The target was a surface-adhesin protein E-like domain-containing protein from an unclassified Limnohabitans.

Target sequence: MNLFKTSTMALIACAALSAVPSMANPKWEAVVLNDQGMFYIDANSIATEPGRKVVWSAIDYKKPQTTTEGQTYLSAQTQLLINCKAQMARVMHQTYFSGAMLTGKVVTRQGMLHDWLDIDPTSAVKKIARRVC

Starting minibinder sequence: MKLTEKKLRKGTIKIVREIFRPRLIKEKFGGSEKKADEFFDELEELFESISPKNKKKFYKKFGKDIEKGKYSALGKIADFIMDAALLLQ

Computed backbone of the complex, before any changes:
Amino acid sequence: MNLFKTSTMALIACAALSAVPSMANPKWEAVVLNDQGMFYIDANSIATEPGRKVVWSAIDYKKPQTTTEGQTYLSAQTQLLINCKAQMARVMHQTYFSGAMLTGKVVTRQGMLHDWLDIDPTSAVKKIARRVC
Amino acid sequence: MKLTEKKLRKGTIKIVREIFRPRLIKEKFGGSEKKADEFFDELEELFESISPKNKKKFYKKFGKDIEKGKYSALGKIADFIMDAALLLQ
Repeated sequence: MNLFKTSTMALIACAALSAVPSMANPKWEAVVLNDQGMFYIDANSIATEPGRKVVWSAIDYKKPQTTTEGQTYLSAQTQLLINCKAQMARVMHQTYFSGAMLTGKVVTRQGMLHDWLDIDPTSAVKKIARRVC
Repeated sequence: MKLTEKKLRKGTIKIVREIFRPRLIKEKFGGSEKKADEFFDELEELFESISPKNKKKFYKKFGKDIEKGKYSALGKIADFIMDAALLLQ
């Protein structure tokens, strides 16, 4: 009689214990609020590699964003590589979320090109670079 | 299409639309001209927002592909522009 209840509770517990390996304990730190939204970094993700910093960032948008396929997203998570000396950044991964604060359904990212690009002096990414460099 | 360096630097993103729009309509969006134009409208807006230094890198990287009409480059062109626009946010 109670097998279904026990099995359901066990499944929930197992799912709760299956944490994503890396970044299991993010420490989201607000960096800047601009007209696009609030920008965060995961302070626990900051790593130093030869000639660059690695950091995960997040954007919690003020307004809903829309993909070309008509899907709505409210937040994004981005992995950045930052060359502190050259003031250049490289976008490695970007994931869009349907909910605020990286919640809800993942919206697929279209294409990726991982070039080193100049950081605009007035951008949120410049503020991120200042914090991690 | 024959492109000069000056023409590419001044009007590169409009040239991208001119060259790639016919094939994008045919191969994507179910033949919808409206969806293709929305795609290029967004892409042009993003391109105009990126820094002059990143526009120069764009031209250097993609100028030849645009001149040749290399359709397989369109996705990479869009990705470059989106990455560069992110660095402006």

All structures and binding outcomes here were predicted by computation, and none was measured.

## Mutant 1: positions 42 and 80

The first mutant changed binder glutamate 42 to valine and phenylalanine 80 to proline. The starting design, which served as the current lead, had no reliable placement on the target and so no assignable contacts. The mutations were predicted to weaken binding and were dropped. The mutant could not be placed either, although proline, lacking a backbone NH, may have disturbed helix 4.

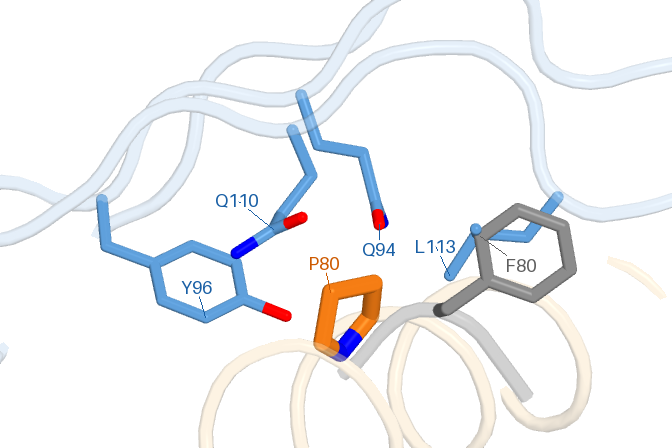
Phenylalanine 80 to proline, superposed near target Gln110 and Leu113, with the old side chain gray, the new one orange and target residues blue. Here and below, any dashes link polar atoms that lie close in one sampled model; the discussion ignores those that don't recur across predictions.

## Mutant 2: positions 38 and 89

Binder glutamate 38 to phenylalanine was paired with glutamine 89 to alanine, again without known starting contacts. Predicted binding went up sharply, and this mutant became the current lead. Phe38 lay against target Thr66, Thr68 and Gly70, while the Ala89 backbone hydrogen-bonded to target Asn34 and Ala124. A smaller final residue may have let the binder's tail settle, but either mutation could have been responsible.

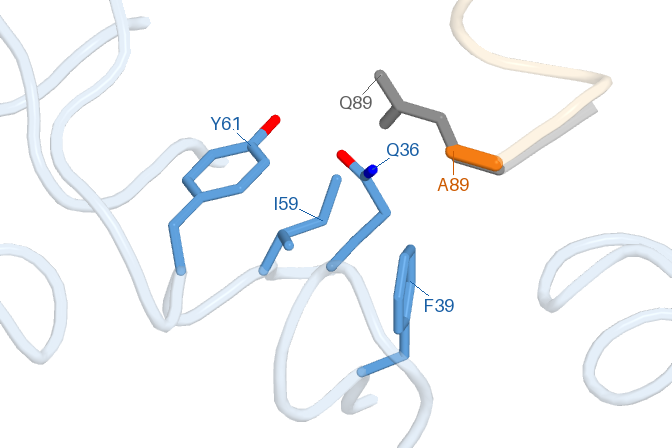
Glutamine 89 to alanine, with target Gln36, Phe39, Ile59 and Tyr61.

## Mutant 3: positions 62 and 84

Next came binder phenylalanine 62 to aspartate and alanine 84 to threonine. The old residues grazed target Leu113 and Leu117, respectively. Relative to the current lead, the pair greatly weakened the modelled association and was discarded. No dependable binding mode remained, perhaps because polar groups were poorly tolerated beside these leucines or between the binder's own helices.

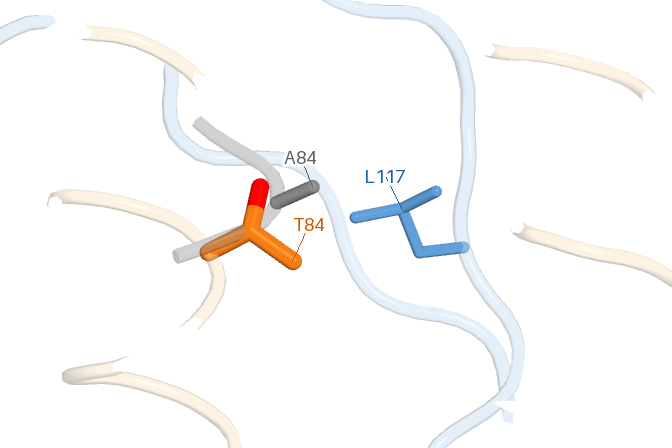
Alanine 84 to threonine, with target Leu117.

## Mutant 4: positions 86 and 87

In helix 4, leucine 86 to phenylalanine accompanied leucine 87 to alanine. Leu86 had touched target Val91, while Leu87 had met target Ala89, Leu117 and Val125 and made a backbone hydrogen bond to Ser123. According to the prediction, the binder became far worse at holding the target, so both leucines stayed. Its placement was now uncertain. Alanine may have left a hydrophobic gap, or phenylalanine may have crowded the site.

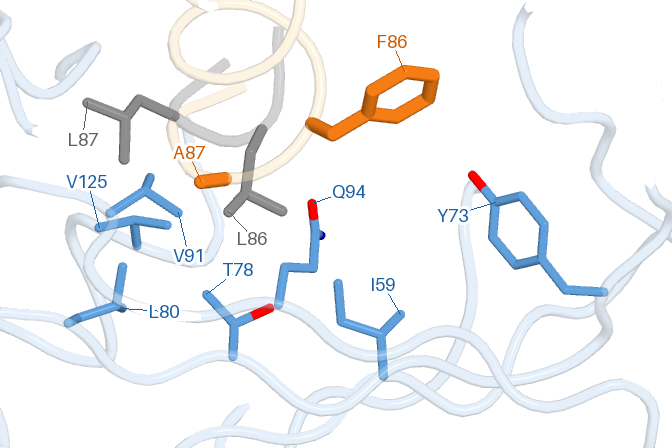
Leucine 86 to phenylalanine and leucine 87 to alanine, superposed near target Ile59, Val91 and Val125.

## Mutant 5: positions 61 and 79

This mutant changed binder lysine 61 to valine and aspartate 79 to glutamine. Lys61 had formed a salt bridge with target Asp115, and Asp79 had rested on target Leu113. Binding was expected to hold about level, and the current lead was retained. Val61 only brushed Asp115, while Gln79 kept the leucine contact and hydrogen-bonded to the backbone of target Gly111. The new bond may have offset the lost bridge, or neither mattered much.

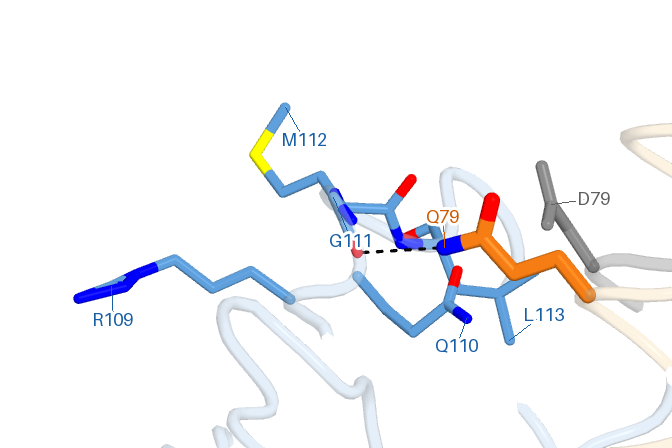
Aspartate 79 to glutamine, with target Arg109 through Leu113.

## Mutant 6: positions 28 and 39

Binder lysine 28 to asparagine came with phenylalanine 39 to tyrosine. The lysine had made a salt bridge with target Glu69, and the phenylalanine had leaned on target Thr68. These mutations left predicted binding essentially as it was and were not adopted. Asn28 made no lasting contact, Tyr39 still met Thr68, and binder Asp83 gained hydrogen bonds to the backbone of target Leu113 and His114. The salt bridge seemed dispensable or replaceable.

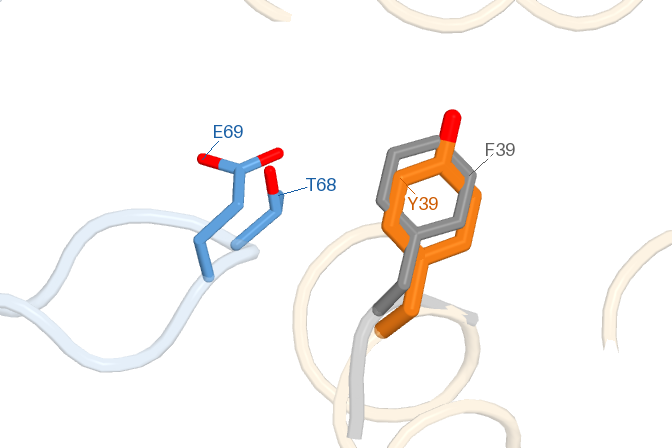
Binder phenylalanine 39 to tyrosine, with target Thr68 and Glu69.

## Mutant 7: positions 38 and 83

The mutations were phenylalanine 38 to threonine in helix 2 and aspartate 83 to threonine in helix 4. Phe38 had covered target Thr66, Thr68 and Gly70, and Asp83 had sat against target Val91. Computed binding went up, making this the current lead.

The binder shifted, leaving Thr38 without a steady partner and Thr83 still on Val91. Binder Leu86 traded target Val91 for Gln36, and Leu87 traded target Ala89 for Ile59. The ring at 38 was evidently not essential. Threonine 83 may have helped because holding a charge against a hydrophobic side chain costs favorable interactions with water.

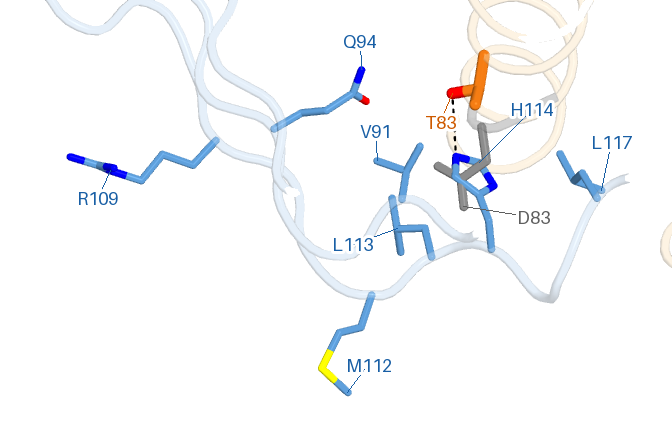
Aspartate 83 to threonine, with target Val91, Leu113 and Leu117.

## Mutant 8: positions 28 and 75

Lysine 28 to glutamate in helix 1 was combined with glycine 75 to proline in helix 4. Lys28 had only skimmed target Thr68 and Glu69, and Gly75 had no regular partner. Relative to the current lead, the pair strengthened the predicted association, and both mutations were carried forward.

Pro75 met target Gln110, binder Lys61 and Phe62 closed onto target Leu113, and Lys76 reached target Gly111. Proline, often tolerated near the start of a helix, may have stiffened this segment usefully. Glu28 lay against target Glu69, a like-charge pairing that did not explain the gain.

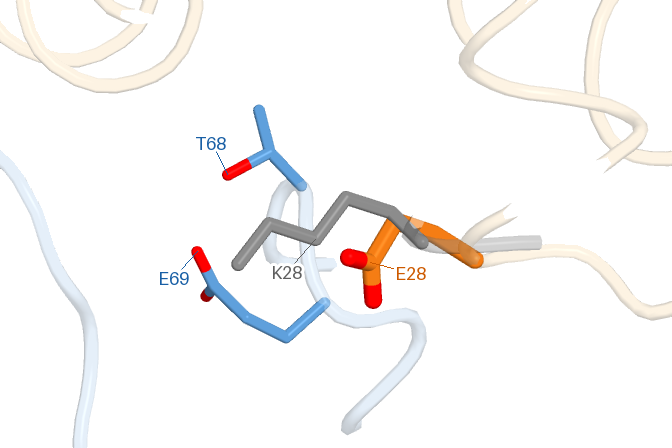
Lysine 28 to glutamate, with target Thr68 and Glu69.

## Mutant 9: positions 75 and 83

Binder proline 75 to phenylalanine was tried with threonine 83 to aspartate. Pro75 had rested on target Gln110, and Thr83 had lightly touched target Val91 and Leu117. According to the prediction, the binder held the target far less well, and the mutant was set aside. It shifted, losing contacts with target Glu69, Gly70 and Leu113. Phe75 merely grazed target Thr6, and Asp83 pressed on Val91, consistent with a penalty for charge there, though losing proline could also have mattered.

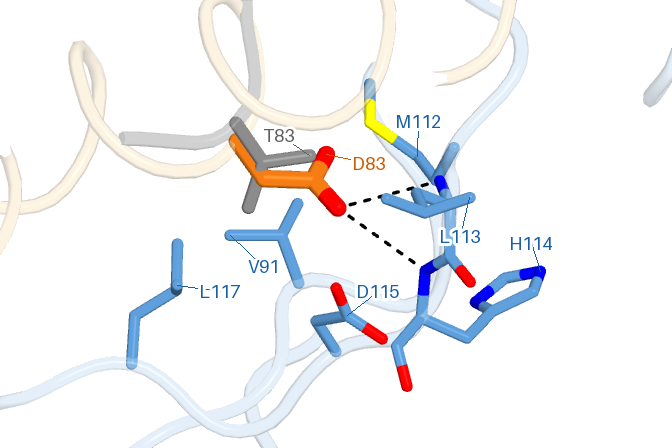
Threonine 83 to aspartate, superposed near target Val91 and Leu117.

## Mutant 10: positions 79 and 89

This mutant changed binder aspartate 79 to glutamine and alanine 89 to leucine. Asp79 now had a salt bridge to target Arg109, contacts with Gly111 and Met112, and a hydrogen bond to the Leu113 backbone. Ala89 skimmed target Asp120 and Thr122 through Ala124. Binding was expected to fall steeply, so the current lead stood.

Leu89 reached target Asn34, Gln36, Phe39 and Ala124, but the binder moved, and Gln79 touched only Leu113. Glutamine had been tolerated in mutant 5, so either the aspartate had since become more valuable or the leucine had pulled the binder out of position.

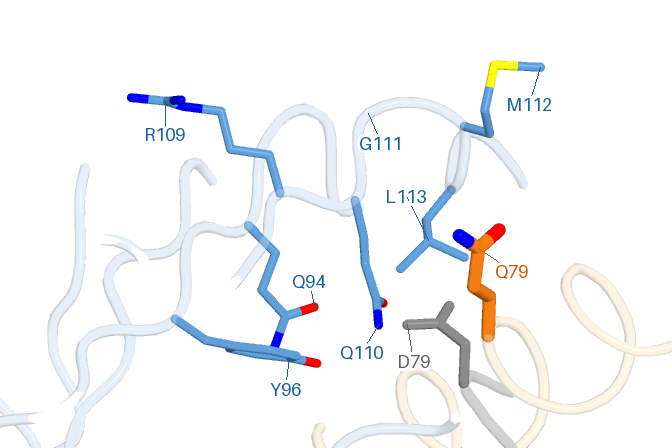
Aspartate 79 to glutamine, with target Arg109, Met112 and Leu113.

## Mutant 11: positions 75 and 78

Binder proline 75 to leucine and alanine 78 to serine replaced residues that sat on target Gln110 and brushed target Thr68, respectively. The mutations weakened predicted binding and were not kept. Leu75 touched both target residues, while Ser78 grazed target Thr68 and Arg109. These contacts did not explain the decline, which may have reflected lost rigidity or serine's lower helix preference.

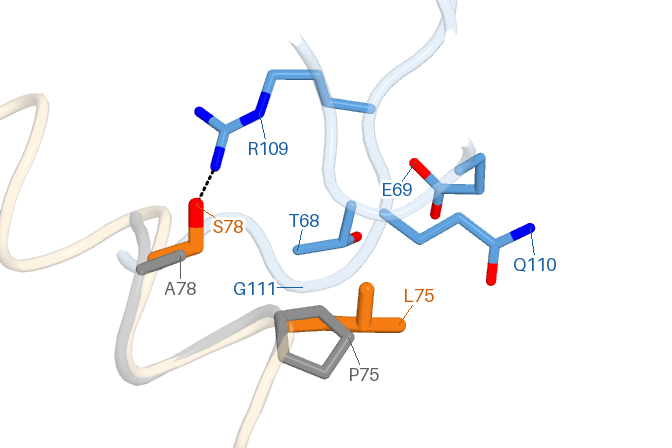
Proline 75 to leucine and alanine 78 to serine, with target Thr68, Arg109 and Gln110.

## Mutant 12: positions 78 and 80

Binder alanine 78 to proline was paired with phenylalanine 80 to tyrosine. Ala78 had just reached target Thr68, and Phe80 had nestled against target Leu113 and Leu117. Modelled binding went far down against the current lead, which remained in place. The binder shifted, with Pro78 losing contact and Tyr80 meeting target Asp115 and Leu117. Proline deeper in helix 4 may have distorted it, and tyrosine's hydroxyl may have suited the leucines poorly.

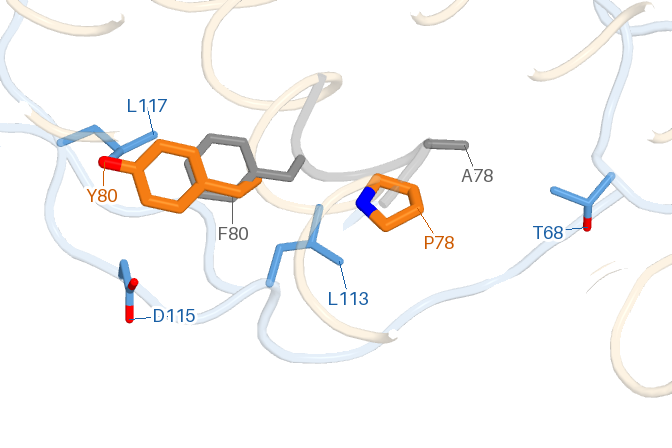
Alanine 78 to proline and phenylalanine 80 to tyrosine, with target Thr68, Leu113, Asp115 and Leu117.

## Mutant 13: positions 57 and 89

Lysine 57 to histidine in helix 3 accompanied alanine 89 to aspartate. Lys57 had made a salt bridge with target Asp118 and a hydrogen bond to the Trp116 backbone, while Ala89 had lightly touched the target around Asp120. Relative to the current lead, the pair greatly weakened the computed association and was dropped. His57 touched target Leu117 and hydrogen-bonded to Asp118 without a salt bridge, and Asp89 sat against Asp120. Lost attraction and added repulsion were both plausible causes.

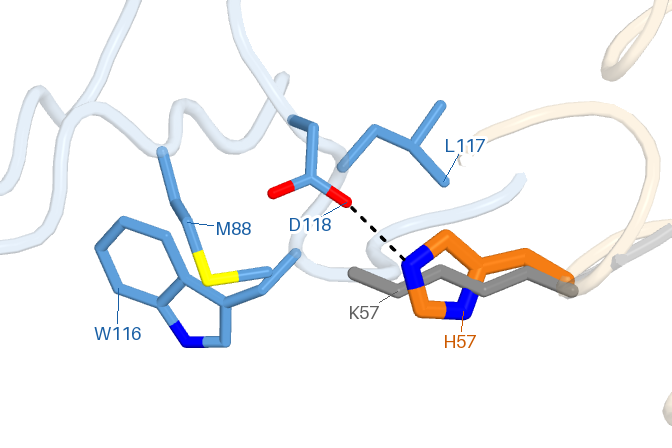
Lysine 57 to histidine, with target Trp116, Leu117 and Asp118.

## Mutant 14: positions 28 and 82

The next mutations were binder glutamate 28 to asparagine and methionine 82 to lysine. Glu28 had contacted target Glu69, and Met82 had grazed target Thr66, Tyr73 and Arg109. The binder was predicted to be worse at holding the target, and neither mutation was retained. Asn28 hydrogen-bonded to the target's Thr68 backbone, and Lys82 to its Thr66 backbone and Tyr73, but binder Lys61 and Phe62 left target Leu113. The new bonds, which had to compete with water, perhaps could not repay that loss.

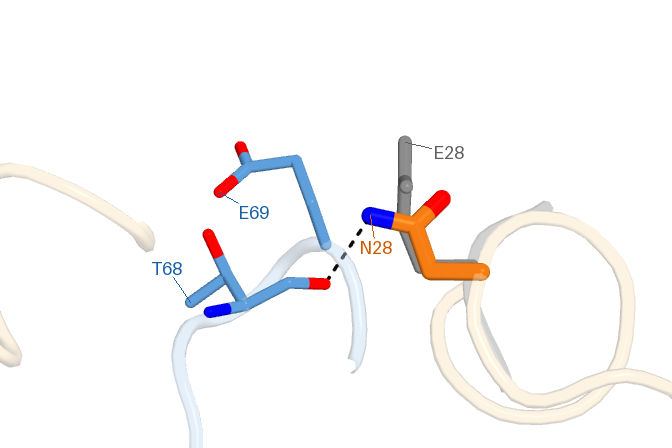
Glutamate 28 to asparagine, with target Thr68 and Glu69.

## Mutant 15: positions 79 and 89

Binder aspartate 79 to glutamate came with alanine 89 to threonine. Asp79 had linked target Arg109 and the Leu113 backbone, and Ala89 had lain loosely near target Asp120 and Ala124. Binding was expected to fall, leaving the current lead unchanged. Thr89 kept the same faint contacts, whereas Glu79 met target Gln110 and Met112 without either polar link. Since the charge was preserved, side-chain length probably mattered here.

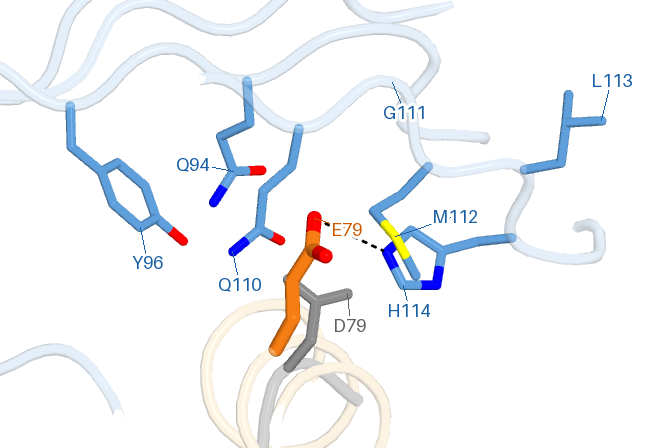
Aspartate 79 to glutamate, with target Gln110, Met112 and Leu113.

## Mutant 16: positions 28 and 89

This mutant changed binder glutamate 28 to tyrosine and alanine 89 to glutamine. The old residues had rested on target Glu69 and skimmed the target's Asp120 region, respectively. The mutations severely weakened predicted binding and were discarded. No trustworthy arrangement remained to explain why, although the starting design, which also could not be placed, had likewise ended in glutamine.

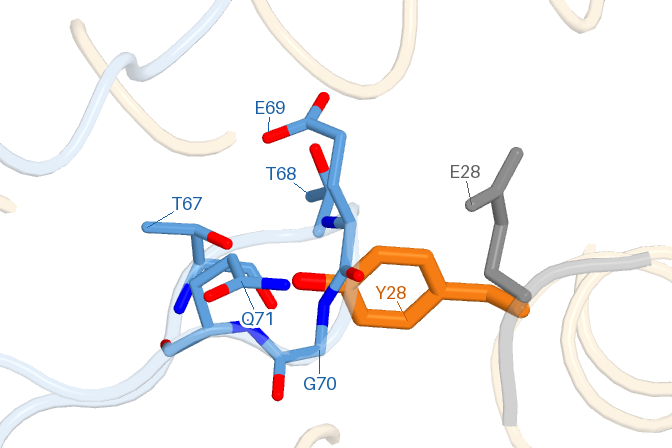
Glutamate 28 to tyrosine, superposed near target Thr67 through Gln71.

## Mutant 17: positions 78 and 80

Binder alanine 78 to threonine was combined with phenylalanine 80 to tyrosine. Ala78 had brushed target Thr68, and Phe80 had spanned target Leu113 and Leu117. Predicted binding dropped far below that of the current lead, which was kept. Thr78 settled on Thr68, Tyr80 retained only Leu117, and binder Leu88 lost target Ile119. Tyrosine had again missed Leu113, suggesting a poor fit, though the branched threonine may also have strained the helix.

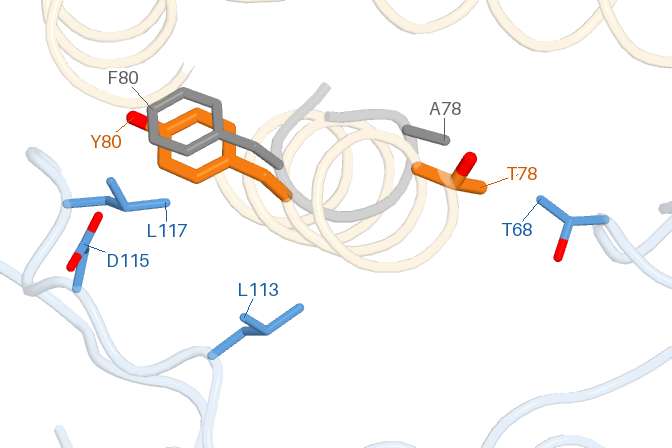
Alanine 78 to threonine and phenylalanine 80 to tyrosine, with target Thr68, Leu113 and Leu117.

## Mutant 18: positions 51 and 84

Serine 51 to arginine in a binder loop accompanied alanine 84 to phenylalanine in helix 4. The old residues had made glancing contact with target Asp120 and Leu117, respectively. Relative to the current lead, the pair greatly weakened the predicted association and was not adopted. Arg51 formed a salt bridge with Asp120 and Phe84 pressed on Leu117, but binder Asn54, Asp79 and Leu88 lost their packing against target Asp118, Arg109 and Ile119. The added bulk may have pried the surfaces apart.

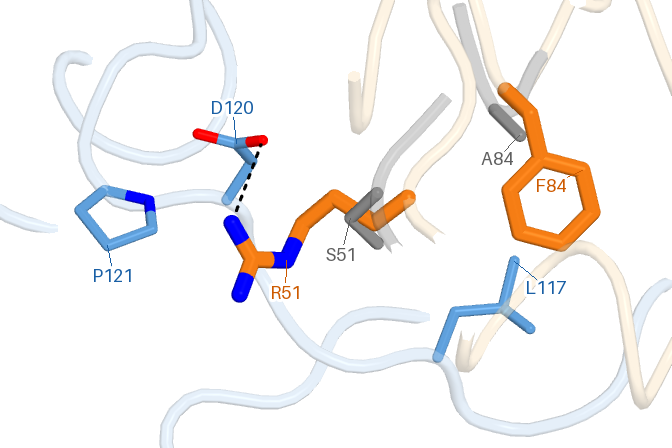
Serine 51 to arginine and alanine 84 to phenylalanine, with target Leu117, Asp120 and Pro121.

## What the predictions favored

The best design was mutant 8, which had a confidently modelled interface and far better predicted binding than the start. It carried lysine 28 to glutamate, glutamate 38 to threonine, glycine 75 to proline, aspartate 83 to threonine and glutamine 89 to alanine.

Final sequence: MKLTEKKLRKGTIKIVREIFRPRLIKEEFGGSEKKADTFFDELEELFESISPKNKKKFYKKFGKDIEKGKYSALPKIADFIMTAALLLA

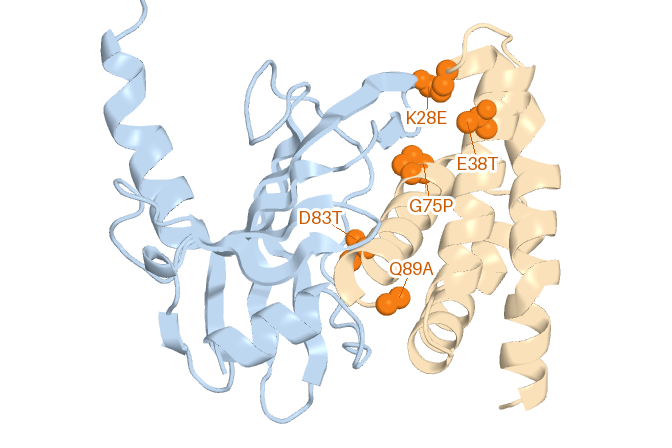
The final complex, with the target pale blue, the binder pale orange and side chains that differ from the start as orange spheres.

Because mutations came in pairs, preferences at single positions remained inferences. The predictions favored hydrophobic binder side chains at the center: Phe62 and Phe80 on target Leu113, Phe80 and Leu88 on target Leu117, and Leu87 on target Phe39 and Ile59. The backbones of binder Leu87 and Leu88 also hydrogen-bonded to target Val125 and Asp120.

Around this center they favored complementary charges, especially the short binder Asp79 facing target Arg109, and Lys57 facing target Asp118. The bridge from binder Lys61 to target Asp115 appeared more replaceable. Elsewhere in the binder, they favored proline at 75, uncharged threonine at 83 and alanine at 78, 84 and 89. They disfavored proline deeper in helix 4, added polarity at 62 or 80, negative charge beside target Val91 or Asp120, and larger side chains that gained a local contact at the expense of the surrounding interface.